Designing a minibinder against a sigma-70 family sigma factor

The target is a sigma-70 family RNA polymerase sigma factor, one of the bacterial proteins that direct the polymerase to promoters.

Target sequence: MDKVDYYFQHYQDAKRDLTIAKKLIENYKPISEDAFLYSLATRQTNEERVKTSKTNVRTENMALSFHDKFLAEEKEYQESLFEKYCHLKTDLDFFELAVSSVDEIMRDVVVDLVLAGLTWDELLPKHNVSRMTVSRYRQKALKQVKEYYRFVGKTLSING

Starting minibinder, 88 residues: MSLKDALFRIMRAMQEEPKKLEKIIAKNPGLSDGERKALLILIKALSSNISFYAAFFLNNKDRFPDDDDDDDDDEDVARLFQKFYALN

Structure prediction before any mutation:
Amino acid sequence: MDKVDYYFQHYQDAKRDLTIAKKLIENYKPISEDAFLYSLATRQTNEERVKTSKTNVRTENMALSFHDKFLAEEKEYQESLFEKYCHLKTDLDFFELAVSSVDEIMRDVVVDLVLAGLTWDELLPKHNVSRMTVSRYRQKALKQVKEYYRFVGKTLSING
Amino acid sequence: MSLKDALFRIMRAMQEEPKKLEKIIAKNPGLSDGERKALLILIKALSSNISFYAAFFLNNKDRFPDDDDDDDDDEDVARLFQKFYALN
């Protein structure tokens, strides 16, 4: 599913995902070195049983490098948490601004429909519009938001 | 690369990208109204995230282990904060 189509239908779910991603960062607890050592020892034992090769000539040096492996895996995990959050937050902030920047005549209806998540039955009396008008506004706004994404993507790809 | 380094790189890129985009707009008067508006929207989205990341990183620094005990990285983050506060 196209990202813009997804956000037009599921913006509230995406905002929930952002909240979850933020909580993962805020509640992050480092993997304990003991848990990492146990995981590494289990993998090493199984791999050595399958492989009879001496490719790992310095088994005792594995213990000396354990701390470095722990730091590297911890670093990769933390980086992935922040990168995922950064990308999602930027995506949603851009989407929110793009929706809020559609043509003025339809903007209030589309913001309520897409960002606030009002049902069509709630929109009709609030904005004094027909279901046909809501449908037309939604289709027009979707096209305008997709054009904003297309322009940005083109600009970023050229300015490499 | 530490998590601090990755966050600092992201924050630096976010600070530099709005400036680059503003220059692209200025150097390309032939941009359509839609293209210009989309770039301005992106600039706004990127700019709004910089202060959030700087604040989040500094408020949660103790939660992110470092590969290095490097005070220069901390000074770089603090300088980014000062720039945001000095923009008033």

The site is mostly helical and draws on three stretches of the target: K22 to P30, K75 to S101, and Y148 to G160. All structures and changes in binding described here come from computation, and none has been measured. Each round edits the running best and is compared with it. At the outset this is the starting design, which the prediction cannot place on the target with confidence.

Round 1 makes four edits to the binder: S32->H and D67->G in loops, and E35->L and I41->A in helix 2. None of the old residues has contacts that can be trusted. Predicted binding is reduced, and the edits are dropped. The variant has no reliable placement either, so there is no structural explanation and no single edit to blame.

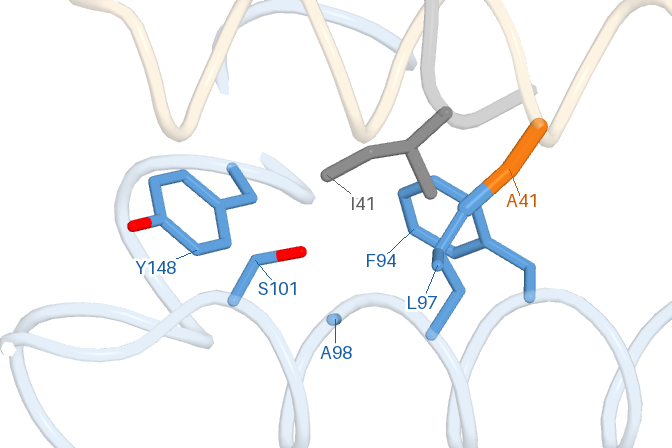
I41->A, with the old side chain in gray, the new one in orange, and target residues F94, L97, A98, S101 and Y148 in blue. These views use one predicted model apiece and draw its polar contacts as dashes; only those that persist from model to model count as bonds in the text.

Round 2 tries N49->T in helix 2, where the asparagine likewise has no dependable contacts. Predicted binding is greatly improved, and this becomes the running best. The binder now has a defined position, with T49 against the target's C86 and K89 and hydrogen bonded to its T90. Threonine offers a methyl group for packing beside a hydroxyl for bonding, a combination that probably suits this partly polar spot better than asparagine's amide.

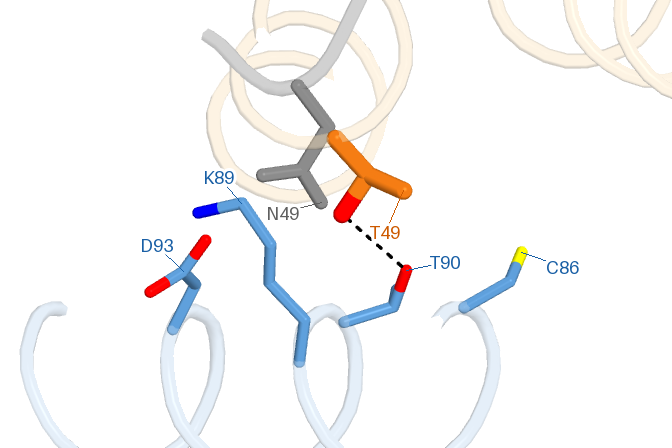
N49->T, shown with target residues C86, K89, T90 and D93.

Round 3 is A38->I, at a helix 2 alanine that rests against the target's Y148 and F151. The variant is predicted to bind far more weakly and is set aside. It no longer docks convincingly. The helix probably lies so close to these aromatic rings that a larger, branched side chain has nowhere to go.

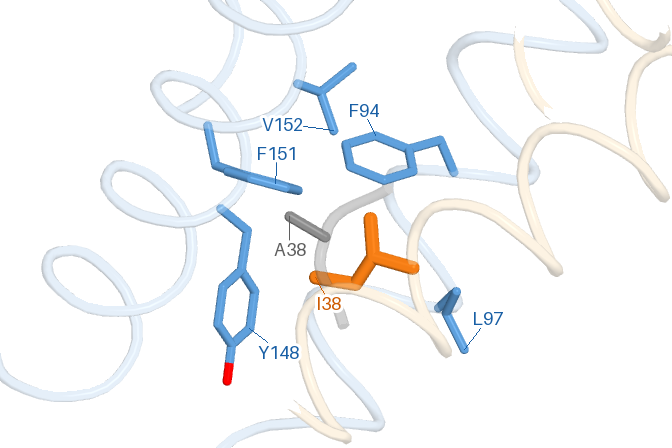
A38->I among target residues F94, L97, Y148, F151 and V152.

In round 4 the edit is F52->K, replacing a helix 2 ring that lies against the target's K22, I25, Y85 and K89. Predicted binding is reduced, so the phenylalanine stays. Lysine keeps only the contact with K89, and gains elsewhere, including binder F64 reaching target F82, do not compensate. The likely cost is the loss of a broad nonpolar face, together with a positive charge placed near two target lysines.

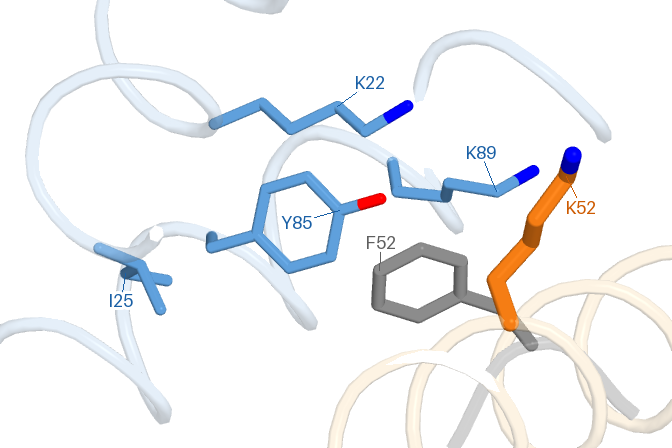
F52->K beside target residues K22, I25, Y85 and K89.

Round 5 tests A45->I, where the helix 2 alanine touches the target's D93 and F94. The result is a large reduction in predicted binding, and the edit is discarded. The model cannot settle on a placement for this variant. As at position 38, the simplest reading is that the helices approach too closely to admit isoleucine.

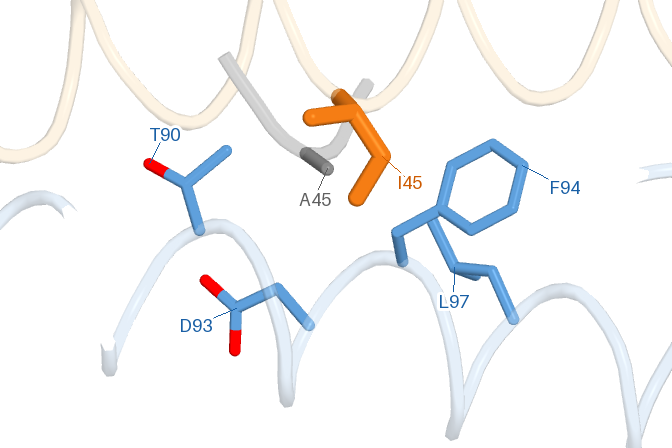
A45->I with target residues T90, D93, F94 and L97.

Round 6 moves to helix 1 with I24->V, at an isoleucine in contact with the target's T155 and N159. Predicted binding is essentially unchanged, and the running best keeps I24. The shorter valine only grazes those two residues, which suggests that close packing at this position contributes little.

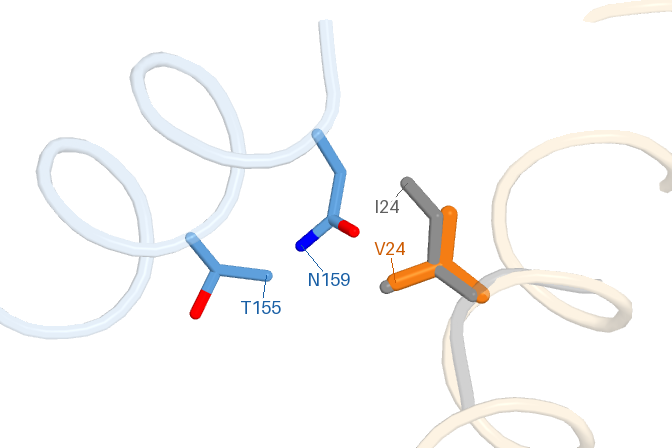
I24->V next to target residues T155 and N159.

Round 7 makes L39->A in helix 2, where the leucine leans on the target's T155. This design is predicted to bind much more weakly and is not kept. Alanine hardly reaches T155, although binder L7 and L21 pick up target E79 and L156. The contacts alone do not explain so large a drop, since loosening T155 in round 6 costs nothing evident. The leucine may also support the binder's own fold.

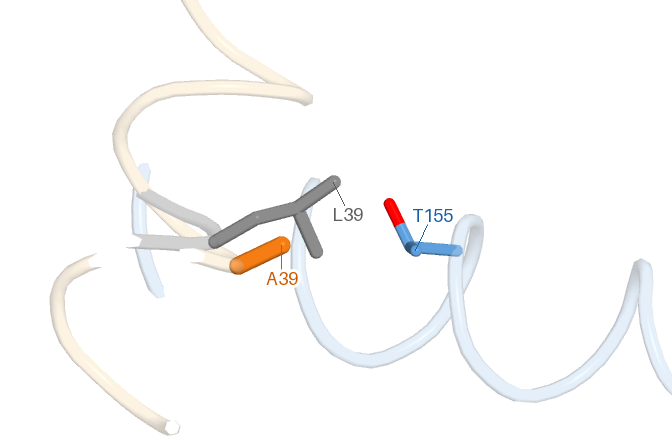
L39->A opposite target residue T155.

For round 8 the edit is L42->K, at a helix 2 leucine lying against the target's F94 and V152. Predicted binding is improved, and K42 is carried forward. Lysine keeps both contacts, presumably through the hydrocarbon part of its side chain. Around it, binder L21 gains target L156, and binder L31 and L39 gain target F151 while A38 loses it. No new salt bridge appears, so the benefit may come from this resettling rather than from the charge itself.

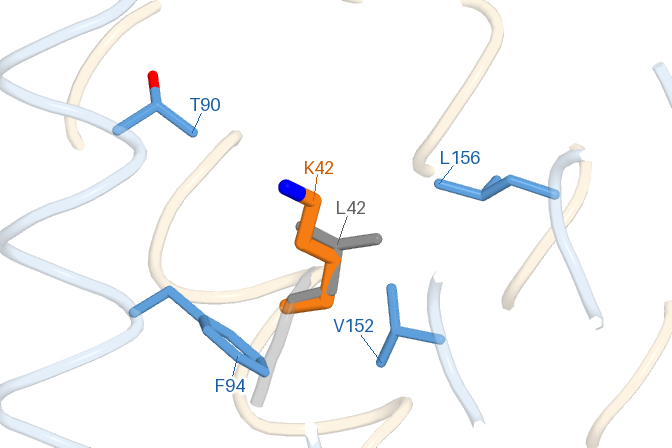
L42->K with target residues T90, F94, V152 and L156.

Round 9 brings F56->V, at a helix 2 phenylalanine spanning the target's I25, E26 and F82. Predicted binding is sharply reduced, and F56 remains. Valine touches only I25. Binder R63 also trades a hydrogen bond to the backbone of target I25 for one to Y28, and binder L31 leaves target F151. Valine is hydrophobic but apparently too short to cover what the ring covers.

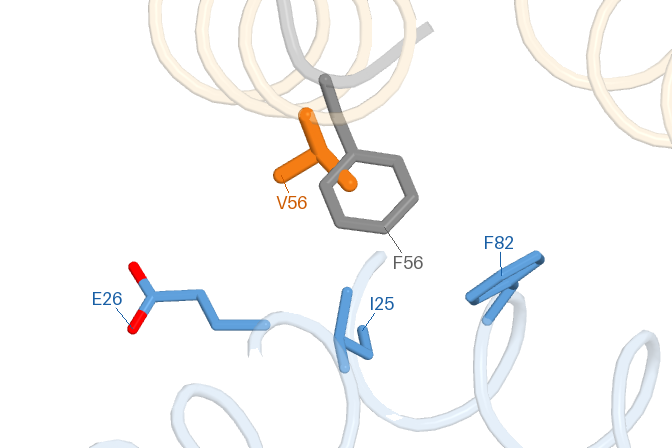
F56->V near target residues I25, E26 and F82.

Round 10 tries S2->M in the binder's N-terminal loop, where serine just brushes the target's K75. There is no appreciable change in predicted binding, so the running best stands. Methionine makes fuller contact with K75, and the backbone of binder L3 bonds to target Q78, but binder M1 and R63 each lose a hydrogen bond. The gains and losses plausibly cancel.

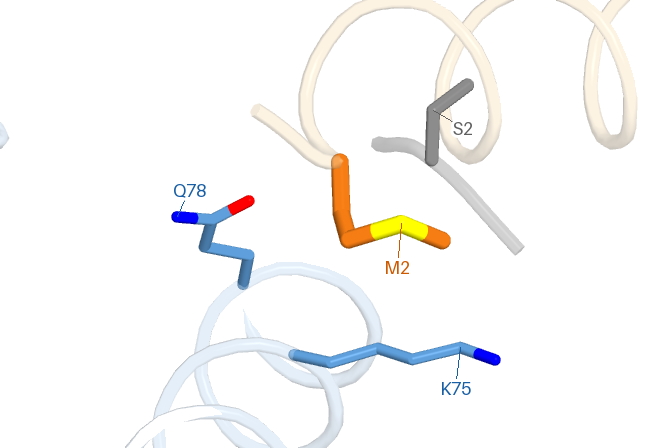
S2->M with target residues K75 and Q78.

Round 11 combines K20->H, E35->V, T49->N and F52->H. In the running best, K20 skims the target's N159 and G160, and E35 touches its F151. T49 holds the target's C86, K89 and T90, while F52 covers its K22, Y85 and K89. The combination is predicted to bind far more weakly and is rejected. A dependable placement is lost altogether. Restoring the asparagine at 49 is a natural suspect given round 2, but the four effects cannot be separated.

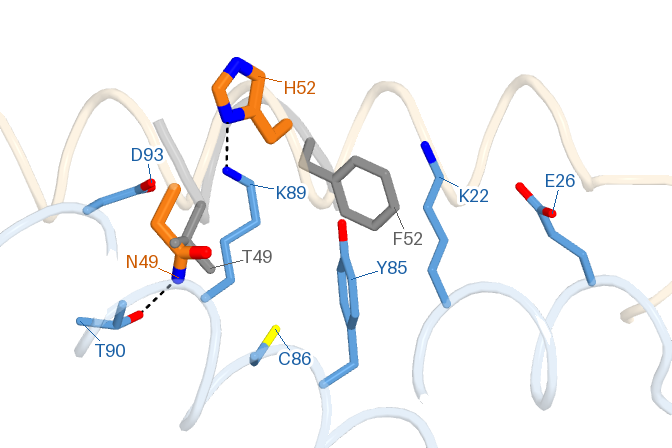
T49->N and F52->H, shown with target residues K22, E26, Y85, C86, K89, T90 and D93.

Round 12 combines S2->M, L3->A, I41->L and F52->W. Beforehand, S2 is in marginal contact with the target's K75, and L3 lies on its Q78 and F82. I41 sits against the target's F94, L97, A98 and Y148, and F52 against its K22, Y85 and K89. Predicted binding is improved, and all four edits enter the running best.

Binder M2 now reaches the target's Y28 and F82, while A3 makes a backbone hydrogen bond to its Q78. L41 keeps the isoleucine's partners except A98, and W52 keeps those of the phenylalanine. Binder A38 regains target F151, while binder M1, L31 and K37 lose contacts. Perhaps shortening residue 3 lets methionine take its place on F82, or tryptophan covers its patch more fully. No edit can claim the credit, and S2->M alone makes no evident difference in round 10.

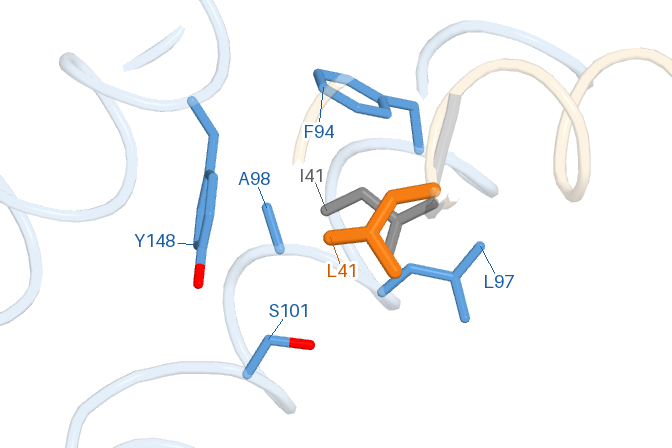
I41->L among target residues F94, L97, A98, S101 and Y148.

Round 13 tests I10->Q, at a helix 1 isoleucine that contacts the target's F82 and E83. A large reduction in predicted binding follows, and I10 is retained. The binder docks in a different way, with the glutamine against target L97. A polar amide is probably a poor partner for the F82 ring, and losing that nonpolar contact may undo the original arrangement.

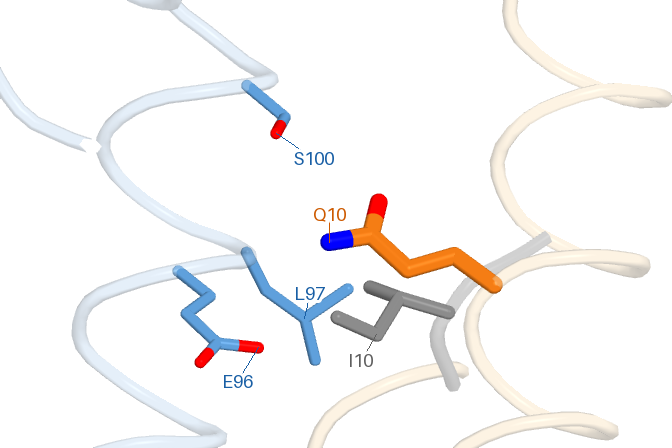
I10->Q, with the old binder laid onto the new pose, near target residues E96, L97 and S100.

Round 14 makes F56->K, where the ring now rests on the target's I25 and E26. The variant is predicted to bind more weakly and is left behind. Lysine forms a salt bridge with E26 but gives up I25, and the binder shifts. Its F57 takes up target I25 and its I10 gains target E79, while its R9 comes close to the like-charged target K75. Taken with the valine result, this suggests a need for a broad nonpolar surface that a salt bridge does not replace.

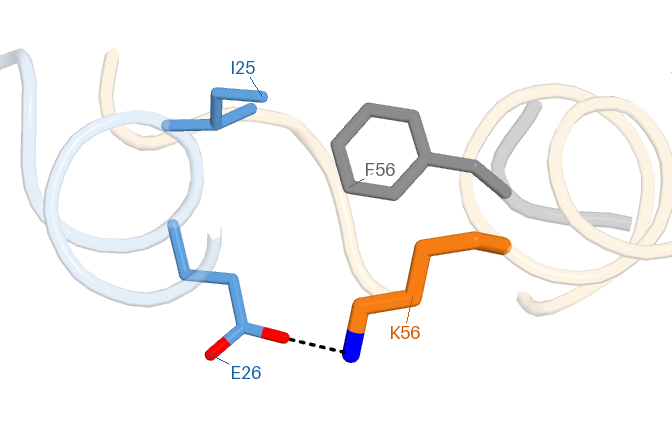
F56->K beside target residues I25 and E26.

Round 15 is A3->H, at a loop alanine whose backbone bonds to the target's Q78. Predicted binding stays about the same, and the alanine is kept. Histidine preserves that bond, adds another to target E74, and lies against E74, K75 and Q78. Binder M1 and I10 also gain contacts, but binder E17 and L21 both lose target L156. The gains at one end may simply be offset at the other.

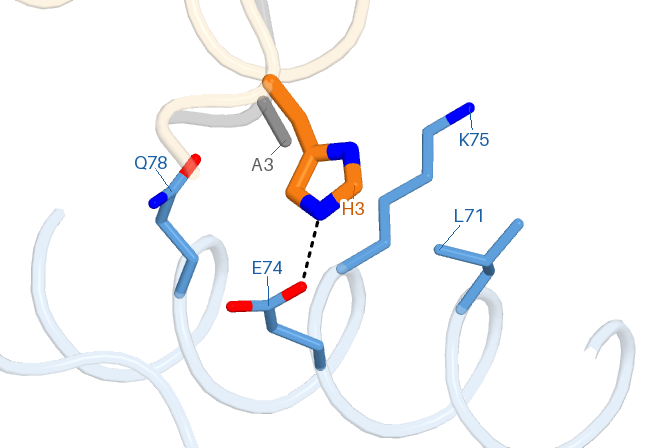
A3->H with target residues L71, E74, K75 and Q78.

The best design overall is the one from round 12, carrying S2->M, L3->A, I41->L, L42->K, N49->T and F52->W. It has a confidently modelled interface and is predicted to bind far more tightly than the start.

Final sequence: MMAKDALFRIMRAMQEEPKKLEKIIAKNPGLSDGERKALLLKIKALSSTISWYAAFFLNNKDRFPDDDDDDDDDEDVARLFQKFYALN

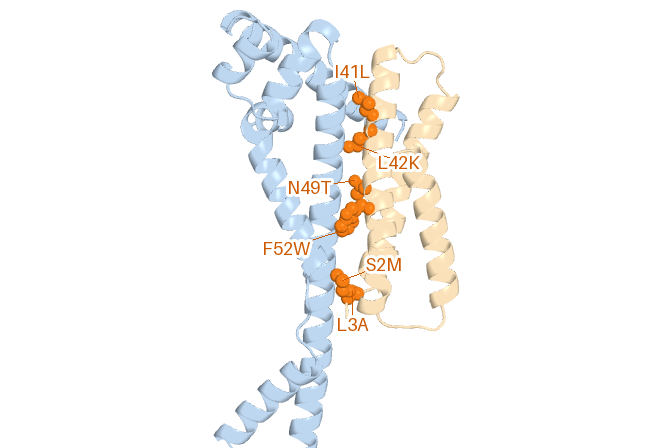
The whole final complex, with the target in pale blue, the binder in pale orange, and side chains that differ from the start as orange spheres.

Against this target, the predictions favor a binder whose helix 2 fits closely along the site. They favor threonine at binder position 49, bonded to target T90, and alanines at 38 and 45, where the helix passes target Y148, F151, D93 and F94. Leucine at 39 is preferred to alanine, and the best design covers target F94 with leucine at 41 and lysine at 42. Large aromatic side chains suit position 52, over target K22, Y85 and K89, and position 56, over target I25 and E26. In helix 1, position 10 appears to need a nonpolar side chain against target F82. Binder positions 2, 3 and 24 tolerate the single edits tried, and extra contacts at the N-terminus bring no predicted gain by themselves. The predictions argue against added bulk at 38 or 45, asparagine at 49, shortening 39 or 56, a polar amide at 10, and lysine in place of either aromatic ring, even when it offers a salt bridge.